Fitting a minibinder to Hyphomonas gluconokinase

An aspartate on the surface of gluconokinase from Hyphomonas lies where two helices of a 74-residue minibinder meet the enzyme, with a pair of phenylalanines nearby. The structures and effects described here come from computation, and none has been measured in the lab.

Target sequence: MPEPEHELCPVVVIMGVAGSGKTTLARALAAHLGWTFIEGDDFHSAANSAKMAAGQPLDNSDRRDWISALTKFIRTRREPCIVSCSALNAVVRGWIADGLGHAPAYILLDGPAALLQERLTARRGHFFDPALLGSQSATLEPPDEAHRIDISLPTQEQLRLAIAALAAVS

Starting binder: SDWRKDMLKFQIEKAREQGVTGDEADALFELFKGNIKEMSKEDGISLFEELFDVLNMPEEDRERVMKEVKEILQ

The two are predicted to dock like this:
């Protein structure tokens, strides 16, 4: 009888608020390592996506469905992967660990609120209220388990630091 | 490395099991269109055919949408 593959493949989650560059770094890191890149937002249910398109906020039941789908998919692939996922609060991170069967490594893309606001404004063409970014920052405490990378650094330096962080964990 | 194809099949199976409303169908179409640019023409067409089946889409709408899909896939 072939042994079932219950071994847990490495998972790295690139996290941060909107505009932090999560997907860009995640793609680059995955390409460097030869690992699969997975976009976490692609695992929202059709219902969640319809809510977001209508400008409606998601509740925790919606987010639990999202994380359940994402982690189930990762488990079935049984290969190392880099995941772009905001993962901004501890409840969501707890669901990720439960669904994967182990805690992933977290890399947090972080930076000054003014820089994040500048990037969000450039993407949308409108000035954003600093209170909006401050609200996200006020609800975000960087998790102790995450390796923080400064978004003000050039992308290649962010990648170098991400690679170094993963080498230190092994 | 074909994670997008597998992910879209995963979404099809969830839609088949749970059913899909009109707004949800629109969201699925946007997800598929956003992801098929990075896969083969054959895979993209096949995935959309599966989506049409799950949504029980009328034949005339399938033809119209498939023409748009083929333009994306070049």
């Amino acid at each position: 009888m072939p042994e079932p593959e219950h071994e847990l493949c490495p998972v790295v989650v690139i996290m941060g608020v909107a505009g932090s560059g999560k997907t860009t770094l995640a793609r680059a890191l995955a390409a460097h390592l030869g690992w699969t890149f997975i976009e976490g937002d692609d695992f929202h249910s059709a219902a969640n996506s319809a809510k977001m398109a209508a400008g409606q906020p998601l509740d925790n039941s919606d987010r639990r469905d999202w994380i359940s789908a994402l982690t189930k998919f990762i488990r079935t692939r049984r290969e190392p992967c880099i995941v772009s996922c905001s993962a901004l609060n501890a409840v969501v991170r707890g669901w990720i660990a439960d669904g994967l069967g182990h805690a992933p490594a977290y890399i947090l893309l972080d930076g000054p609120a003014a820089l994040l606001q500048e990037r969000l404004t450039a993407r949308r063409g409108h000035f954003f209220d600093p209170a909006l970014l401050g609200s996200q920052s006020a609800t975000l405490e960087p998790p102790d388990e995450a390796h923080r990378i400064d978004i003000s650094l050039p992308t290649q330096e962010q990648l170098r630091l991400a690679i170094a962080a993963l080498a230190a964990v092994s | 490395s074909d994670w997008r194809k597998d992910m879209l099949k995963f979404q099809i199976e969830k839609a088949r099991e749970q059913g899909v409303t009109g707004d949800e169908a629109d969201a699925l179409f946007e997800l598929f269109k956003g992801n098929i640019k990075e896969m083969s023409k054959e895979d993209g067409i096949s995935l959309f055919e599966e989506l049409f089946d799950v949504l029980n889409m009328p034949e005339e709408d399938r033809e119209r949408v498939m023409k748009e899909v083929k333009e994306i896939l070049q």

That aspartate is the target's Asp42. At the start, the binder's helix 1 lays Trp3 along the target strand from Thr36 to Glu39 and rests Met7 against the target's Asp42, Phe43 and Phe73. Helix 2 covers the target's Asp42, Ala46, Ala47 and Ser49. Every mutation below is in the binder, and each step is compared with the current lead, the best design up to that point.

Step 1. Problem: What does D23A/G34K, both in helix 2, do to the starting design? Solution: Predicted binding is stronger, and the pair becomes the current lead. Gly34 had no steady contact, whereas Lys34 forms a salt bridge with the target's Asp42, which also gains a hydrogen bond from the binder's Asn35. Position 23 only grazes the target's Ala50, before and after. The new charge pairing is a likely explanation, though neither mutation is tested alone.

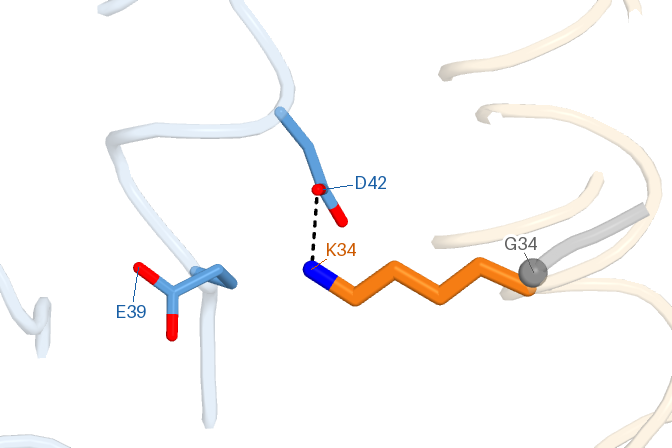
G34K beside the target's Glu39 and Asp42, with the old side chain in gray, the new one in orange and target residues in blue. The close-ups each come from a single predicted structure, whose polar contacts are dashed; the description keeps to bonds found in a majority of the models.

Step 2. Problem: How does W3F/N35H, one mutation in each interface helix, fare? Solution: Predicted affinity falls sharply. Trp3 covered the target's Thr36 to Glu39, Phe43 and Phe73 and hydrogen-bonded to the Phe37 backbone. Phe3, smaller and lacking a ring NH, reaches only Thr36. His35 keeps the hydrogen bond to the target's Asp42, so suspicion falls on position 3. Elsewhere, the binder's Phe10 gains packing, but its Glu38 loses a salt bridge to the target's Arg27.

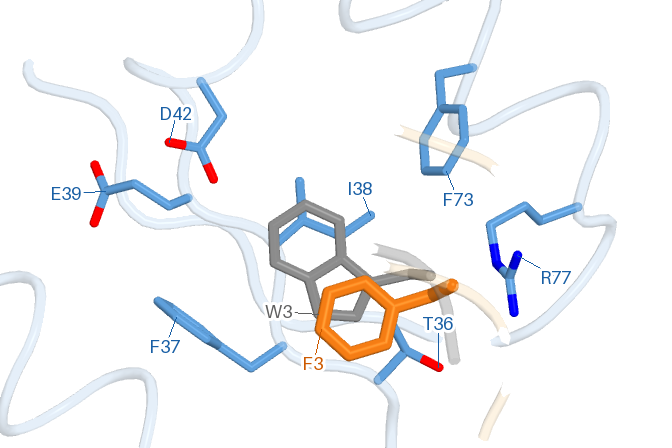
W3F with the target's Thr36 to Glu39, Asp42, Phe73 and Arg77.

Step 3. Problem: What follows from L31N/N35K in helix 2? Solution: Binding is predicted to be much weaker, and no reliable docking emerges. In the current lead, Leu31 packs against the target's Asp42 and Asn35 hydrogen-bonds to it. Losing nonpolar packing or a short polar partner could each be responsible.

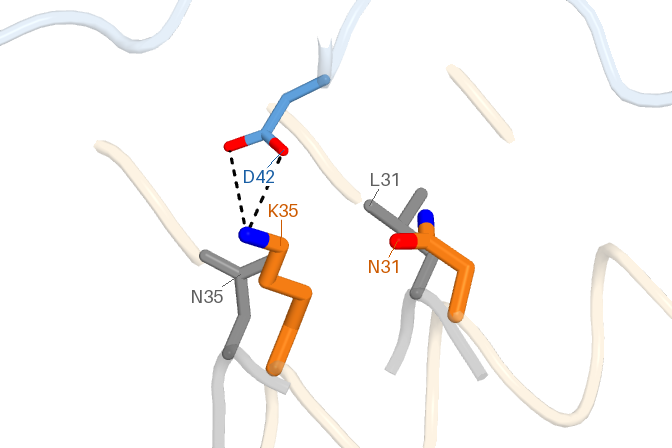
L31N/N35K near the target's Asp42.

Step 4. Problem: What happens when E38Q removes a charge from helix 2? Solution: Predicted binding is weaker. Glu38 paired with the target's Arg27, while the similarly sized but neutral Gln38 finds no steady partner, suggesting that the charge matters. The binder's Asn35 also loses its bond to the target's Asp42, and a new hydrogen bond from the binder's Ser1 to the target's Thr36 does not compensate.

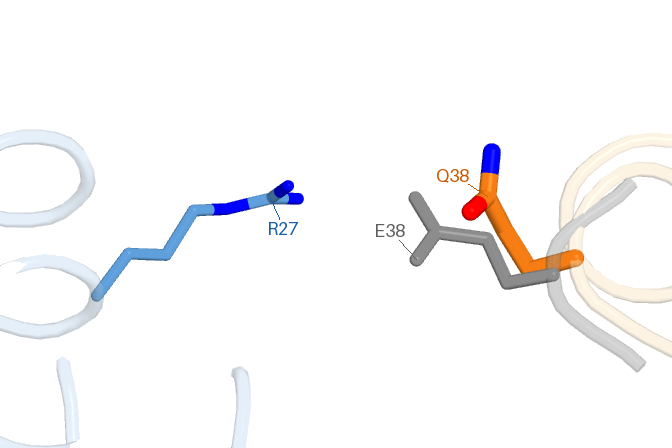
E38Q and the target's Arg27.

Step 5. Problem: What comes of swapping neighbors in helix 1 with W3R/R4W? Solution: Predicted affinity drops steeply, and the binder's placement becomes uncertain. The swap removes Arg4 from beside the like-charged target Arg27, but also takes Trp3 from its broad patch. A tryptophan one position along points a different way around the helix and probably cannot stand in.

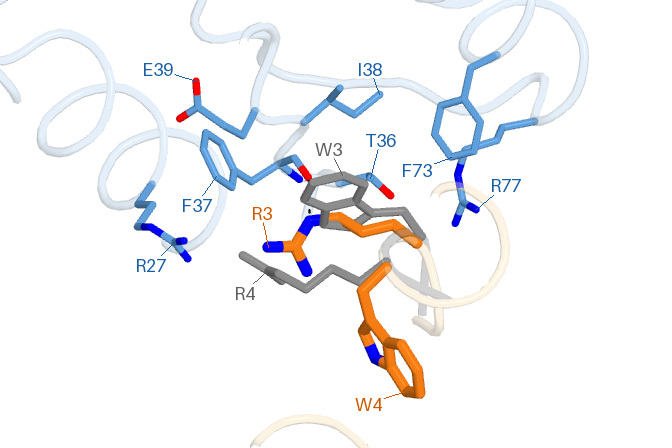
W3R/R4W with the target's Arg27, Thr36 to Glu39, Phe73 and Arg77.

Step 6. Problem: Does D2S, in the loop before helix 1, make a difference? Solution: Predicted binding is about the same, so the current lead stays. Asp2 has no steady contact in this model, and Ser2 merely brushes the target's Arg77.

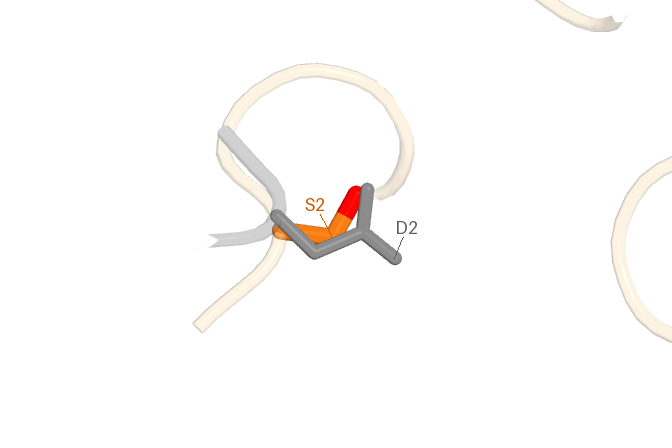
D2S, with no target residue near enough to draw.

Step 7. Problem: What about D6Q/K34R, in helices 1 and 2? Solution: Predicted affinity holds level, and the pair is not adopted. Gln6 packs on the target's Phe73 as Asp6 did, and meets the target's Arg77 with a hydrogen bond in place of a salt bridge. Arg34 preserves the salt bridge to the target's Asp42. Both replacements appear to do much the same job as the originals.

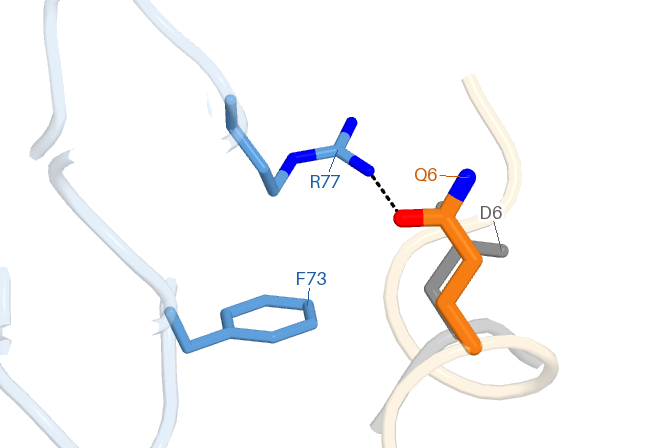
D6Q beside the target's Phe73 and Arg77.

Step 8. Problem: How does the design respond to K14E in helix 1 with E24Y in helix 2? Solution: Modelled binding is far weaker, with no dependable arrangement of the complex. Lys14 had no steady contact, while Glu24 lay against the target's Ala46 and Ala47. A ring may fit poorly there, though the charge reversal could also contribute.

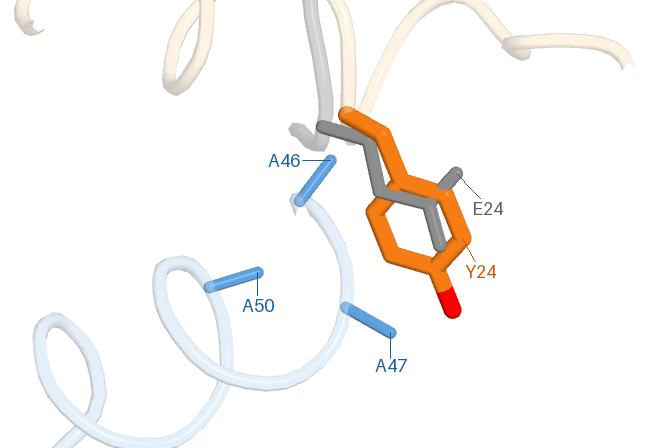
E24Y with the target's Ala46, Ala47 and Ala50.

Step 9. Problem: What do the modest changes A27S/L31I do in helix 2? Solution: They lower predicted affinity a great deal. Ser27 keeps alanine's packing on the target's Ser49 and adds a hydrogen bond to the target's Ala50 backbone. Ile31, however, gives up leucine's contact with the target's Asp42 and only skims His44 and Ser49. Isoleucine branches closer to the backbone, so shape may be the trouble.

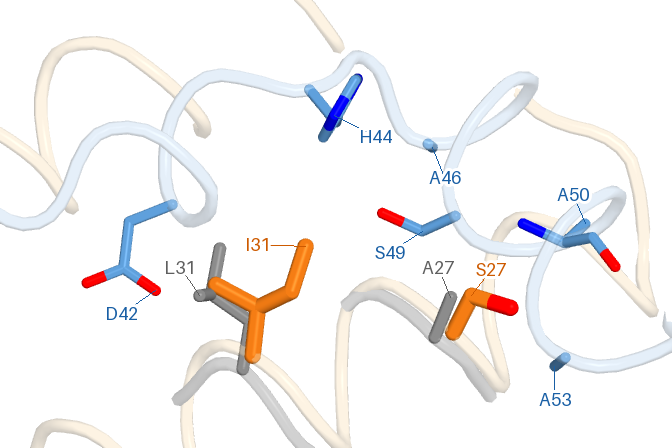
A27S/L31I among the target's Asp42, His44, Ala46, Ser49, Ala50 and Ala53.

Step 10. Problem: What is the effect of an aromatic ring in each interface helix, D6F/E24F? Solution: Predicted binding weakens greatly, and the model cannot place the binder with confidence. Phe6 cannot offer the target's Arg77 the polar partner that aspartate or glutamine did, and Phe24 may crowd the target's Ala46 and Ala47. Their effects cannot be separated.

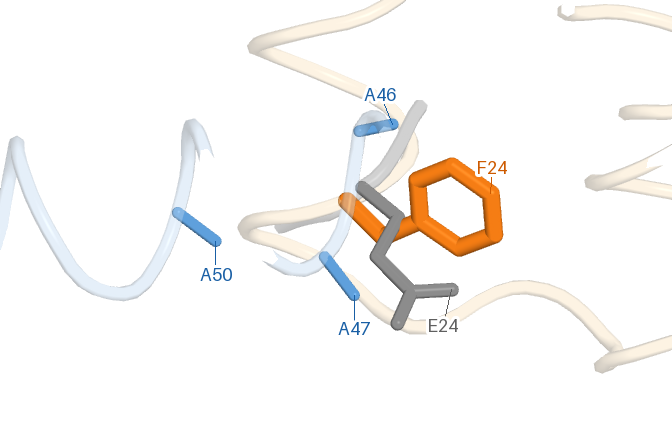
E24F near the target's Ala46, Ala47 and Ala50.

Step 11. Problem: What does L31A do on its own in helix 2? Solution: Predicted affinity plunges, and no trustworthy docking remains. Alanine is probably too short to reproduce leucine's packing on the target's Asp42. This isolates position 31 and, alongside the asparagine and isoleucine variants, suggests that leucine's length and shape both count.

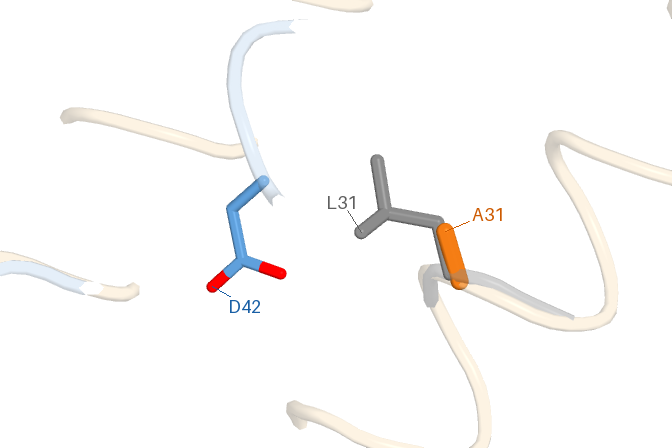
L31A and the target's Asp42.

Step 12. Problem: Where does K14N/A27Y, in helices 1 and 2, take the design? Solution: Binding is predicted to be much weaker. Position 14 has no steady contact either way, while Tyr27 extends alanine's packing on the target's Ser49 to Ala50 and Ala53. The added contacts do not explain the loss, although a bulky ring might prop the helix away.

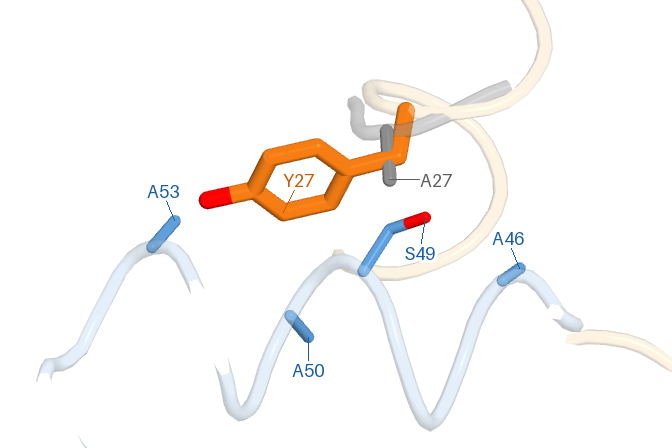
A27Y with the target's Ala46, Ser49, Ala50 and Ala53.

Step 13. Problem: Does K14R, which keeps the charge in helix 1, change anything? Solution: Predicted affinity rises, giving a new current lead. Where lysine had no steady partner, Arg14 forms a salt bridge with the target's Asp65, hydrogen-bonds to its Phe43 backbone and packs on its Ser45. Arginine's longer reach and broad, hydrogen-bonding tip probably make this possible.

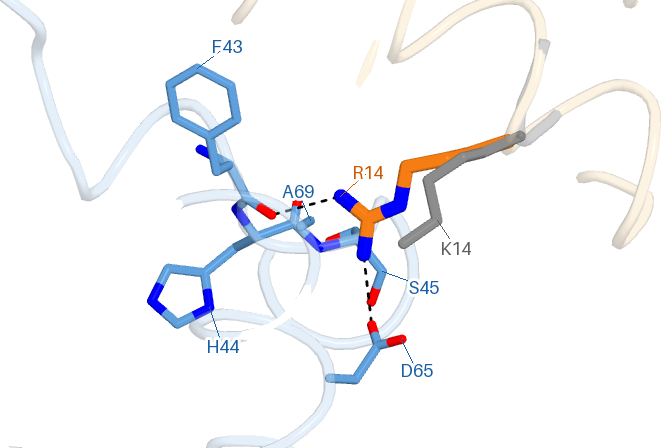
K14R among the target's Phe43, His44, Ser45, Asp65 and Ala69.

Step 14. Problem: How does an arginine in each interface helix, W3R/E24R, compare? Solution: Predicted binding is far weaker. Arg24 still packs on the target's Ala46 and Ala47, but Arg3 loses most of tryptophan's patch and its backbone hydrogen bond. It touches the target's Thr36 and pairs with Glu79, while pressing against the target's like-charged Arg77. Losing Trp3 again seems the main cost.

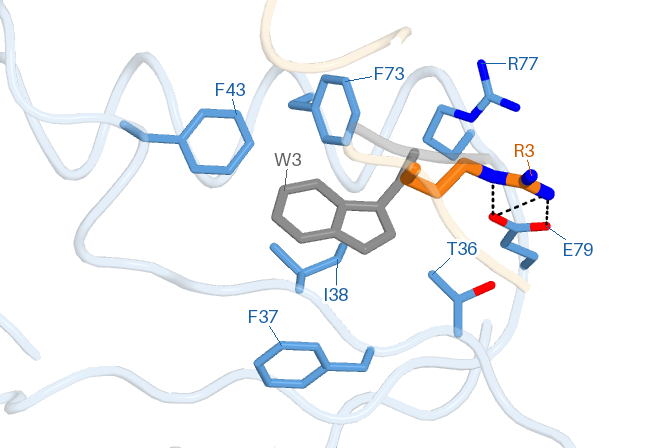
W3R with the target's Thr36, Phe37, Ile38, Phe43, Phe73, Arg77 and Glu79.

Step 15. Problem: What results from Q11H in helix 1 with E49K in helix 3? Solution: Predicted binding is stronger, and both mutations join the current lead. Gln11 hydrogen-bonded to the backbone of the target's Asp42 and His44, and His11 keeps only the Asp42 bond. The binder's Arg14 loses its contacts with the target's Phe43 and Ser45, and binder position 49 has no steady contact before or after. The contacts do not account for this gain.

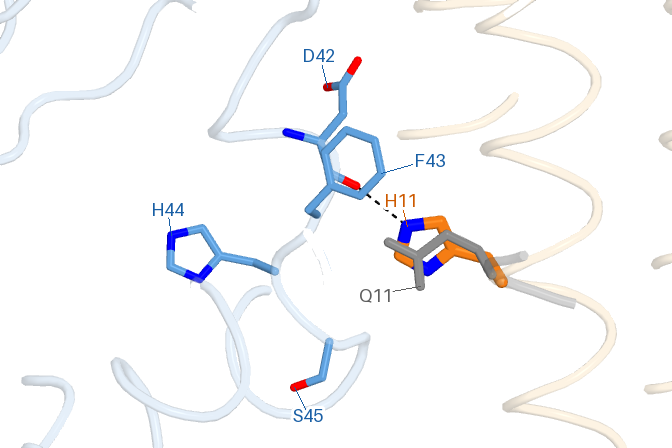
Q11H beside the target's Asp42, Phe43, His44 and Ser45.

Step 16. Problem: What does F10H do in helix 1? Solution: Predicted affinity is essentially unchanged, and Phe10 stays. Phenylalanine packs on the target's Ala69, which the smaller, more polar histidine hardly reaches. That contact apparently contributes little.

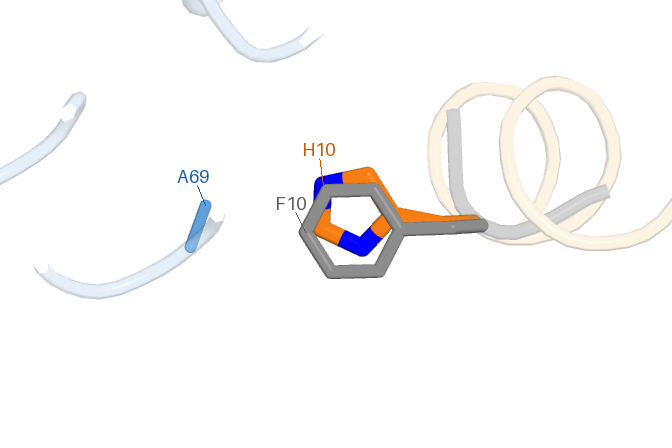
F10H and the target's Ala69.

Step 17. Problem: What about a tyrosine in each interface helix, D6Y/E24Y? Solution: Predicted affinity falls a long way, leaving the binder's position unresolved. The mutations remove Asp6's salt bridge to the target's Arg77 and put a ring where Glu24 met the target's Ala46 and Ala47. As in step 10, bulk at either position may be to blame.

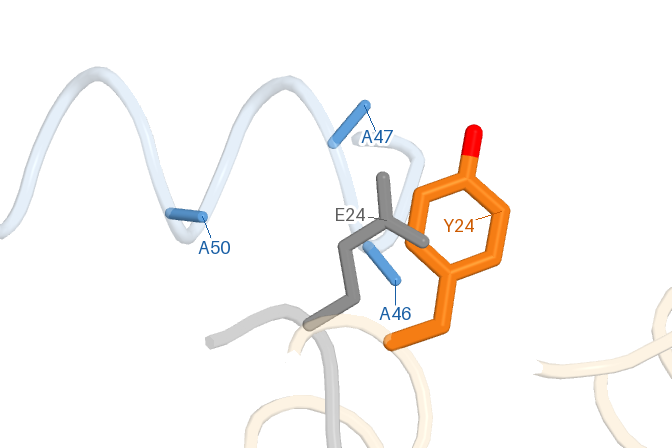
E24Y next to the target's Ala46, Ala47 and Ala50.

The best design overall is the lead from step 15, carrying Q11H/K14R/D23A/G34K/E49K. Its interface is confidently modelled, and its predicted binding is far stronger than that of the starting design.

Final binder: SDWRKDMLKFHIERAREQGVTGAEADALFELFKKNIKEMSKEDGISLFKELFDVLNMPEEDRERVMKEVKEILQ

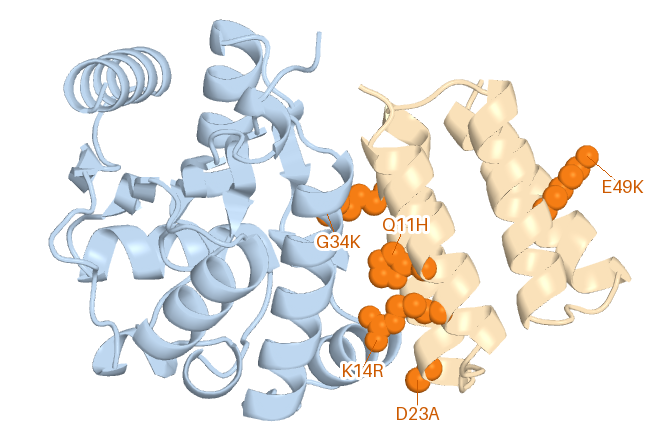
The final complex, with the target in pale blue, the binder in pale orange and side chains that differ from the start as orange spheres.

What does this target want from a binder? The predictions favor tryptophan at binder position 3, spread across the target's strand and phenylalanines, and leucine at 31 against the target's Asp42. They favor keeping that aspartate surrounded, with lysine or arginine at binder position 34, Asn35 as a hydrogen-bond partner and His11 at its backbone. Met7 packs there too, but is never varied. Further out, the preferred binder residues are arginine at 14 for the target's Asp65, glutamate at 38 for its Arg27, and aspartate or glutamine at 6 for its Arg77.

Binder positions 2 and 10 tolerate the substitutions tried. The predictions argue against shortening or reshaping Leu31 and neutralizing Glu38. They also discourage replacing Trp3 or placing aromatic rings at binder positions 6, 24 and 27, though those changes are only ever tested in pairs.